# Side-chain swaps in a minibinder against YabP

The binder covered a patch of strands and adjoining loops on the Bacillales sporulation protein YabP, where exposed hydrophobic side chains lay alongside acidic residues and accessible backbone groups. All structures were models, and every effect on binding described here is an estimate that no experiment has checked.

Target sequence: MLNRKLMEISGVLNVESFDSEEFLLETECGFLMIRGQNLHIKNLNLEQGLVAIEGLVSETAYIDGNAQSKTKGIFGKLFK

Starting 66-residue minibinder: SPSKEEKVAQAIAVYIAQVMSQRGLGSPREIFKEARGMSPKELYERYKDNLDSDELEVLKEIMAEA

Folding the sequences together gives this model.
């Protein structure tokens, strides 16, 4: 397996935070957490809602916006 | 949805955070946390001394589109 991947995400409304090991993106489907190594933004086109991230991706998880009472459980999954 | 100026400001903030972090001036997370929410002009004024001439030209090109 190659040491590097290009991941393209659509429906992105905002980049909430990022660094080389973790991205948090606000999307039309909720917050998307991406974890990995040597991550960086390759392309950003917020007019089209597109973000391309390059690096070694190890995890991805969406925050489910279905119910507020489940927010803590969703965050627990993101930190496991 | 964000205005055109807000999208331009976001693009500038991301660019600044990645460029400065590649130079060891901080983590992208910490730099972007400070930079997000600023207007394009505020971003230029705050960060222009941290950027070289090529990087400033990129910033000015992004700002000119706004």
């Amino acid at each position: 397996m190659l040491n590097r991947k290009l991941m393209e995400i659509s429906g992105v409304l905002n980049v909430e935070s990022f660094d080389s090991e973790e991205f948090l993106l606000e999307t039309e489907c909720g917050f998307l957490m991406i974890r990995g190594q040597n991550l960086h933004i390759k392309n950003l086109n917020l007019e089209q809602g597109l973000v391309a991230i390059e690096g070694l991706v190890s995890e991805t998880a969406y925050i489910d916006g279905n119910a507020q009472s489940k927010t803590k459980g969703i965050f627990g999954k993101l930190f496991k | 949805s964000p205005s055109k100026e807000e999208k331009v400001a976001q693009a500038i903030a991301v660019y600044i955070a990645q460029v400065m972090s590649q130079r060891g001036l901080g983590s992208p997370r910490e730099i972007f946390k400070e930079a997000r929410g600023m207007s394009p002009k505020e971003l230029y004024e705050r960060y222009k001394d941290n950027l070289d001439s090529d990087e400033l030209e990129v910033l000015k090109e992004i700002m000119a589109e706004a």

The binder's first helix laid V14, A17 and Q18 against target F18, with V14 also reaching I41 and L44. Its Q10 and Q18 hydrogen-bonded to target N14 and the I41 backbone, respectively. From the second helix, P28 and F32 also met target F18, while R29 and the loop residue R36 formed salt bridges with the acidic residues nearby. Each candidate was built on, and compared with, the best design so far, called the template.

## P28I

With P28I, predicted affinity rose. The proline in the binder's second helix had packed against target F18 and D19, and isoleucine kept the same partners. Its branched hydrocarbon may have fitted the aromatic ring more closely, although the contacts alone did not explain the gain. I28 entered the template.

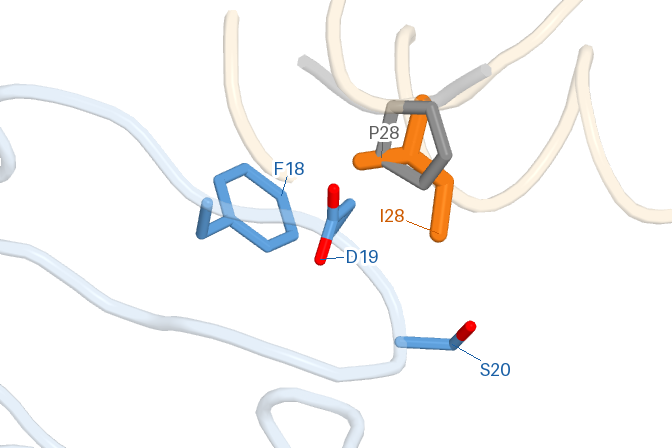
P28I beside target F18, D19 and S20, with the old side chain in gray, the new one in orange and target residues in blue. These views use one predicted model apiece and draw its polar contacts as dashes; some don't hold up in repeat predictions, and the text doesn't count them.

## A11G and Q18M

The candidate carrying A11G and Q18M ranked far worse and was dropped. Methionine still rested on target F18 and I41 but could not reproduce glutamine's hydrogen bond to the I41 backbone. Glycine, like the alanine before it, only grazed the target, and it tends to destabilize helices. Binder V14 also lost contact with I41, and binder E65 lay near the like-charged target E47. The missing bond was a plausible cause, but neither swap was isolated.

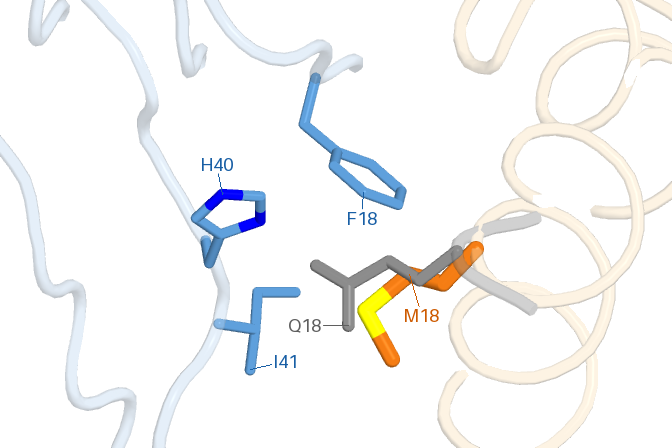
Q18M with target F18, H40 and I41.

## V14M and R36P

Combining V14M with R36P gave a far poorer predicted binder, with no reliable placement on the target. In the template, which was retained, V14 sat among target F18, I41 and L44, and R36 bound E16 through its charge and backbone. Methionine may have crowded the hydrophobic site, while proline removed the charge and constrained the loop.

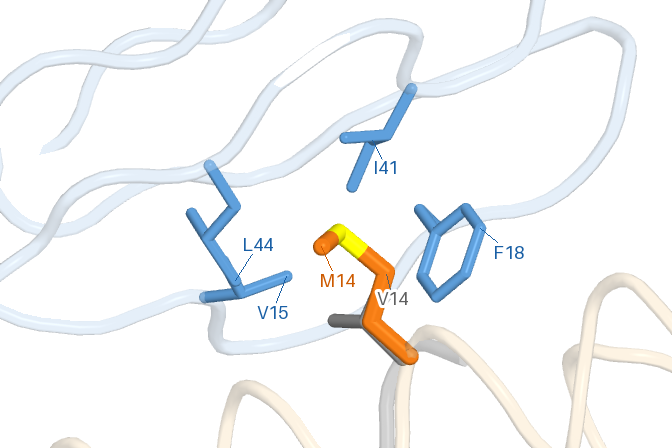
V14M laid onto the earlier design's pose, near target V15, F18, I41 and L44.

## V14Y

V14Y alone caused a large fall in predicted affinity and was discarded. The modeled binding mode became uncertain, so no new contacts could be assigned. The space that valine occupied between target F18, I41 and L44 was probably too shallow for an aromatic ring.

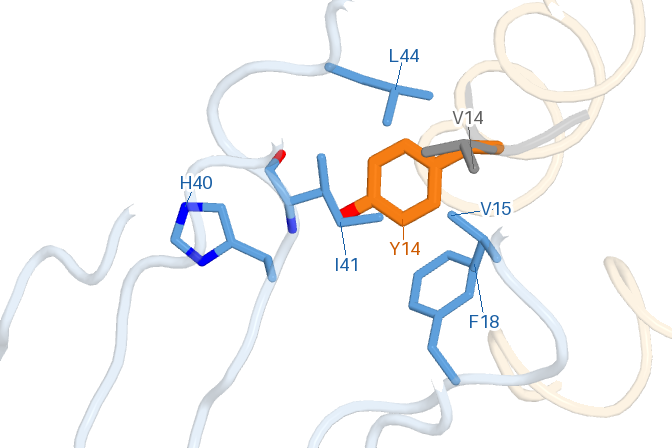
V14Y superimposed on the earlier design's pose, with target V15, F18, H40, I41 and L44.

## R29L

The R29L candidate ranked worse, and arginine stayed. R29 had hydrogen-bonded to target S17 and formed a salt bridge with D19. Leucine could do neither and merely brushed S17, F18, D19, K77 and L78. This polar, acidic edge apparently suited a long, positively charged side chain better than a hydrocarbon.

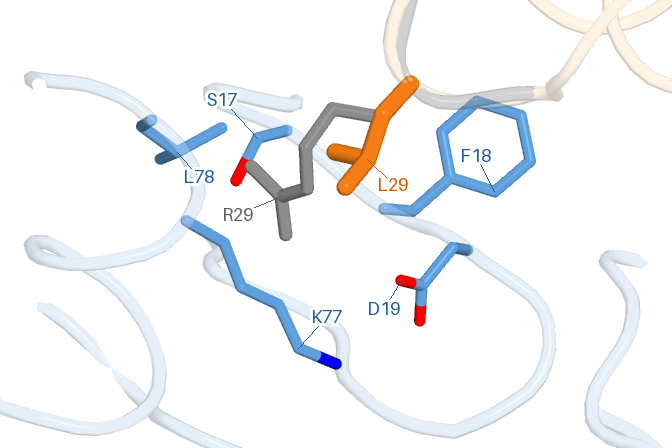
R29L with the old binder laid onto the new pose, beside target S17, F18, D19, K77 and L78.

## Q10M and R29F

Together, Q10M and R29F were expected to reduce affinity greatly and were not adopted. The complex could not be modeled with confidence. Q10 had hydrogen-bonded to target N14 and the V15 backbone, while R29 had engaged S17 and D19. Hydrophobic replacements thus removed polar anchors from both helices at once, though their separate costs were unknown.

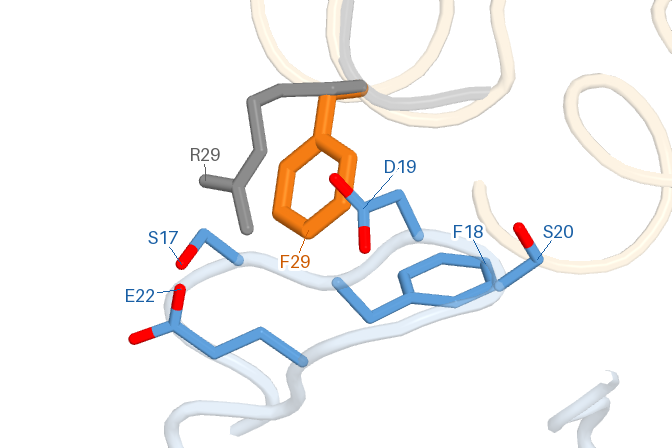
R29F placed on the earlier design's pose, near target S17, F18, D19, S20 and E22.

## F32V

Predicted affinity fell sharply with F32V, so the template kept its phenylalanine. That ring had spread across target V15, S17 and F18, whereas the valine candidate had no dependable docking position. Valine was presumably too short to cover this stretch of strand, despite also being hydrophobic.

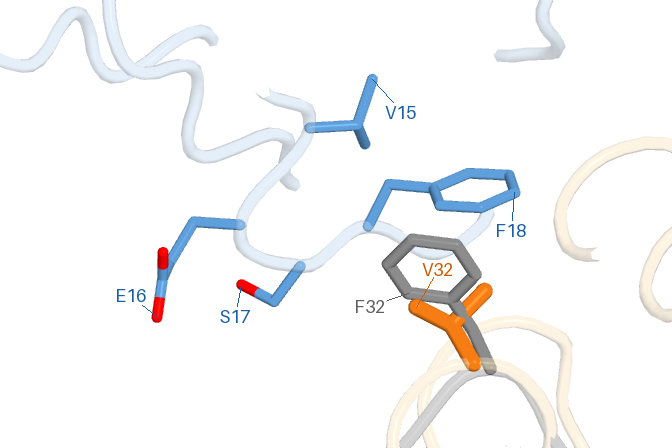
F32V overlaid on the earlier design's pose, with target V15, E16, S17 and F18.

## N50Y

N50Y left the ranking essentially unchanged and was not carried forward. Neither asparagine nor tyrosine at this position in the binder's third helix made lasting contact with YabP, so the added ring had no evident partner.

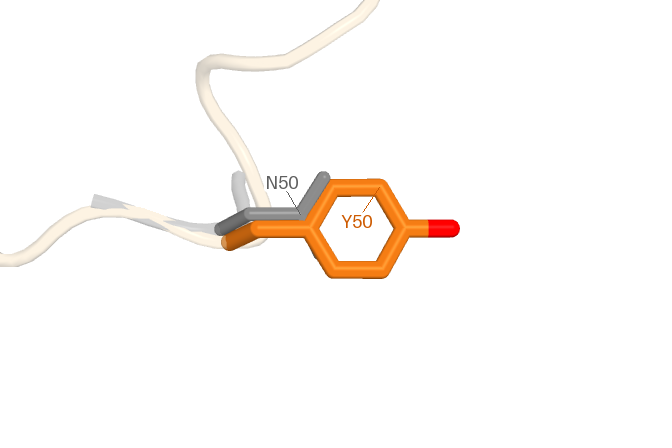
N50Y, with no target residue close enough to be drawn.

## E5Y and V14A

The pair E5Y and V14A made a poorer predicted binder and was set aside. Binder position 5 stayed clear of the target with either side chain. Alanine at position 14 kept target F18 but no longer reached I41 or L44. That lost packing could have mattered, as could an indirect effect of the tyrosine.

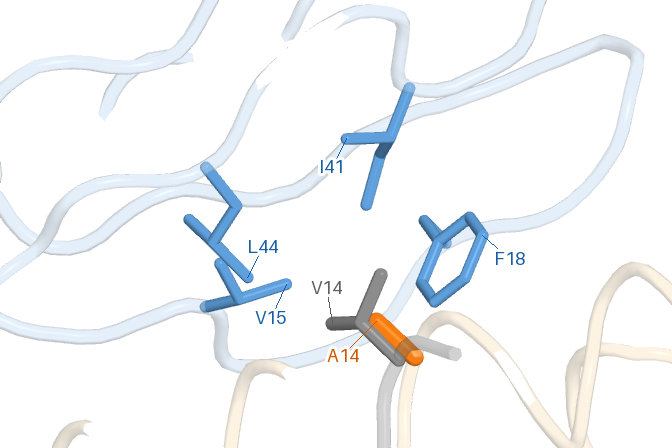
V14A beside target V15, F18, I41 and L44.

## K4R, E6A and A11E

The candidate with K4R, E6A and A11E ranked better and became the template. Where A11 had only skimmed target L44, glutamate packed against L44 and L46 and hydrogen-bonded to the L46 backbone. Its methylene groups could lie on the leucines while its carboxylate accepted the bond. R4 touched target E47 more lightly than lysine had, and position 6 remained outside the interface. A11E was therefore the likeliest contributor, although it was not tested alone.

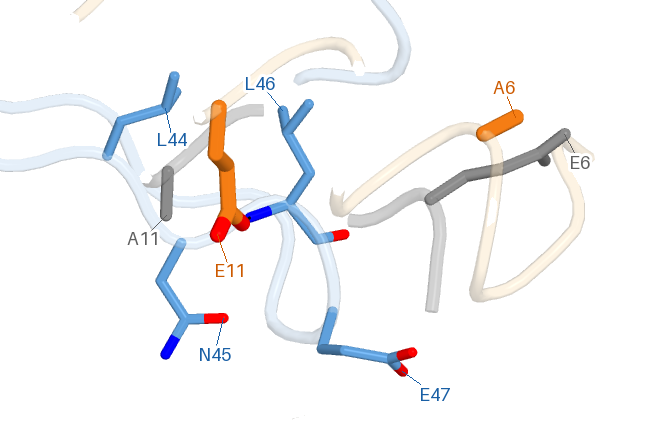
A11E and E6A, shown with target L44, N45, L46 and E47.

## A17V, Q18V and F32H

Introducing A17V, Q18V and F32H lowered predicted affinity severely, and none was kept. No trustworthy arrangement of the complex emerged. Valine added bulk where A17 had just reached target F18, Q18V removed the hydrogen bond to the I41 backbone, and histidine put a smaller, more polar ring over V15, S17 and F18. Any of these could have contributed.

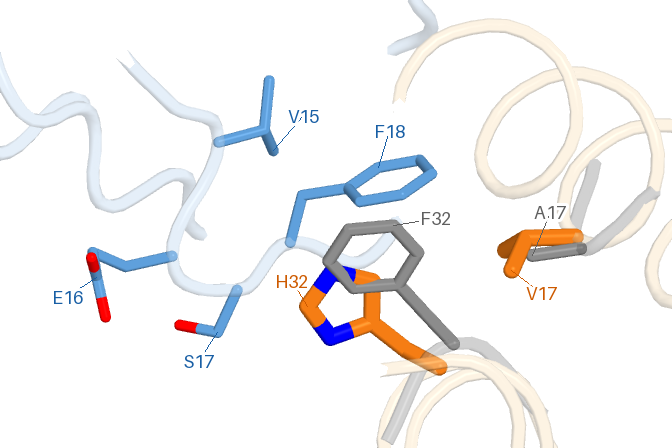
F32H and A17V laid onto the earlier design's pose, near target V15, E16, S17 and F18.

## K7E and R29E

The charge reversals K7E and R29E ranked far worse, leaving the template as it was. Binder K7 had formed a salt bridge with target E47, and R29 with D19. The candidate's position on the target was unresolved, but in the old orientation both glutamates would have faced acidic residues, making repulsion a reasonable explanation.

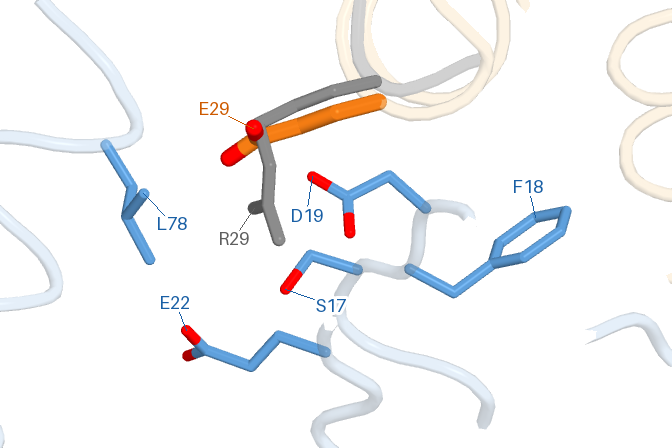
R29E set on the earlier design's pose, with target S17, F18, D19, E22 and L78.

## V14A

On its own, V14A left predicted affinity about level and was not adopted. Valine had packed against target V15, F18, I41 and L44, of which alanine retained only F18. Those extra contacts seemed dispensable in this template. The earlier decline with E5Y and V14A might therefore have reflected the tyrosine, or the different template.

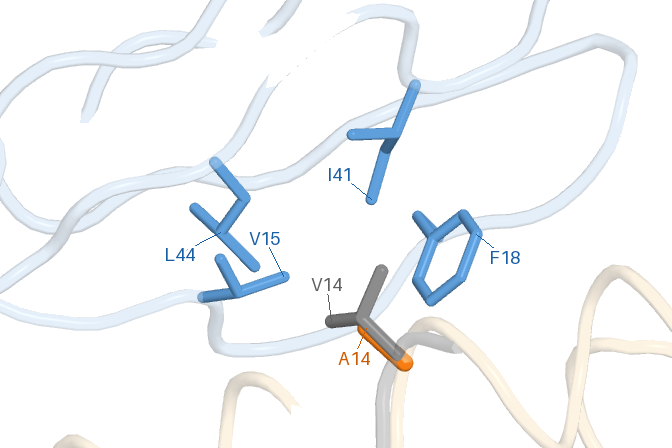
The single swap V14A, with target V15, F18, I41 and L44.

## V14A and E65R

Pairing V14A with E65R was expected to enhance affinity, and both swaps were carried forward. Alanine again met only target F18, and binder R36 lost its packing against E16. In the fourth helix, E65 had made no persistent contact, whereas arginine lightly touched target L44 and N45. Since V14A alone had been neutral on the same template, the gain pointed to E65R, at least in this combination. Positive charge may have suited the neighborhood of target E47, though no salt bridge appeared.

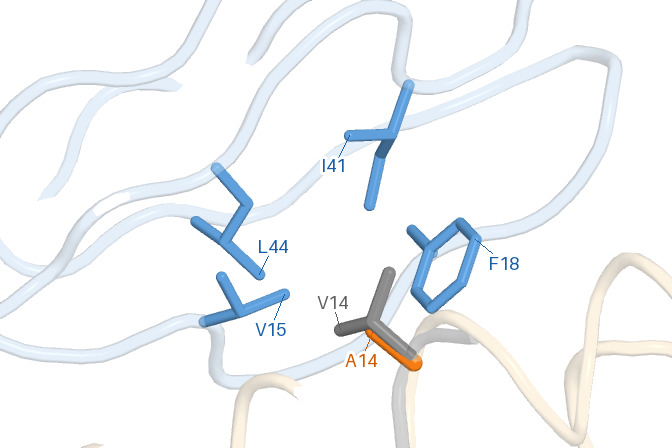
V14A in the candidate also carrying E65R, beside target V15, F18, I41 and L44.

## R23N and R36H

R23N with R36H produced a better predicted binder, which replaced the template. Binder position 23 had no stable target contact before or after. Histidine gave up the salt bridge and backbone hydrogen bond that R36 had made with target E16, and gained nothing in their place. The contacts did not account for the improvement, but suggested that the E16 pairing was expendable.

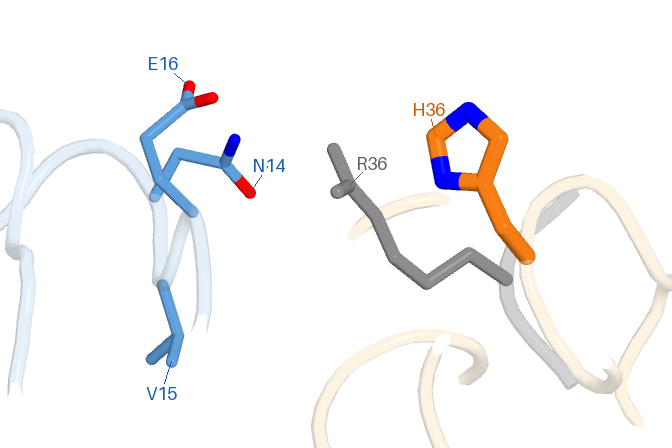
R36H near target N14, V15 and E16.

## Q10Y and Q18F

With Q10Y and Q18F, predicted affinity dropped steeply, and the template stood. The binder could no longer be placed reliably. Its glutamines had hydrogen-bonded to target N14 and the backbones of V15 and I41. Bulky rings probably could neither fit the same spaces nor stand in for the amides.

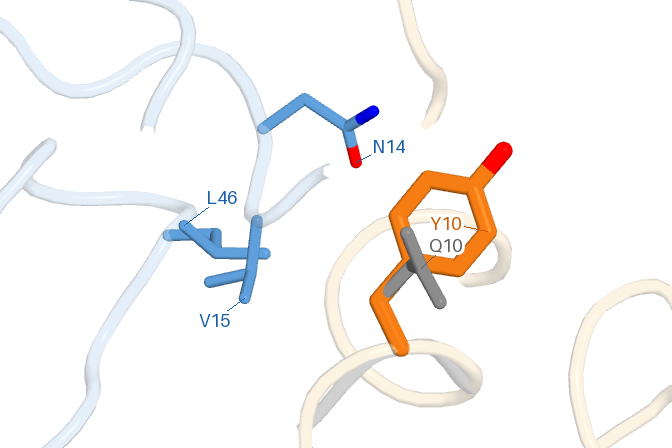
Q10Y superimposed on the earlier design's pose, with target N14, V15 and L46.

## The resulting design

The best design overall carried K4R, E6A, A11E, V14A, R23N, P28I, R36H and E65R. It ranked far better than the start, and its interface was predicted with confidence.

Final sequence: SPSREAKVAQEIAAYIAQVMSQNGLGSIREIFKEAHGMSPKELYERYKDNLDSDELEVLKEIMARA

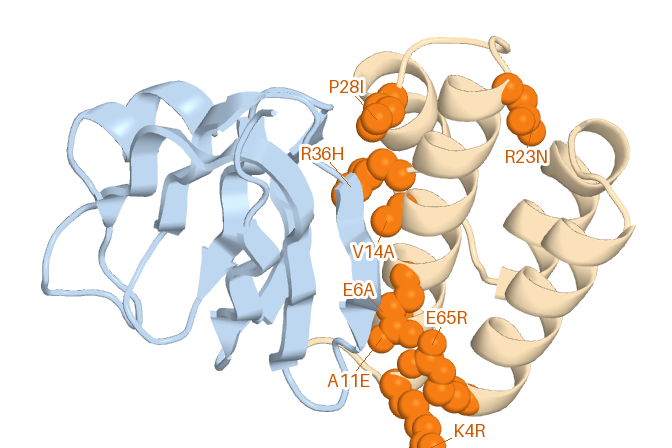
The whole final complex, with the target in pale blue, the binder in pale orange and side chains that differ from the start as orange spheres.

## What the predictions favored

The predictions favored surrounding target F18 with hydrophobic side chains of suitable size: isoleucine at binder position 28, phenylalanine at 32, and a small residue, alanine or valine, at 14. Around this core they favored glutamines at 10 and 18, bonding to the target's strand backbones, and glutamate at 11, reaching the L46 backbone, although the evidence for these came from combined swaps. Positive charge suited the acidic rim, with K7 facing target E47 and R29 facing D19 and E22. Arginine at 65 appeared helpful, while arginine at 36 was unnecessary.

The changes to avoid were bulk at binder position 14, a short side chain at 32 and loss of the arginine at 29. Less certainly, the predictions also disfavored hydrophobic replacements for the two glutamines and acidic residues opposite the target's own carboxylates.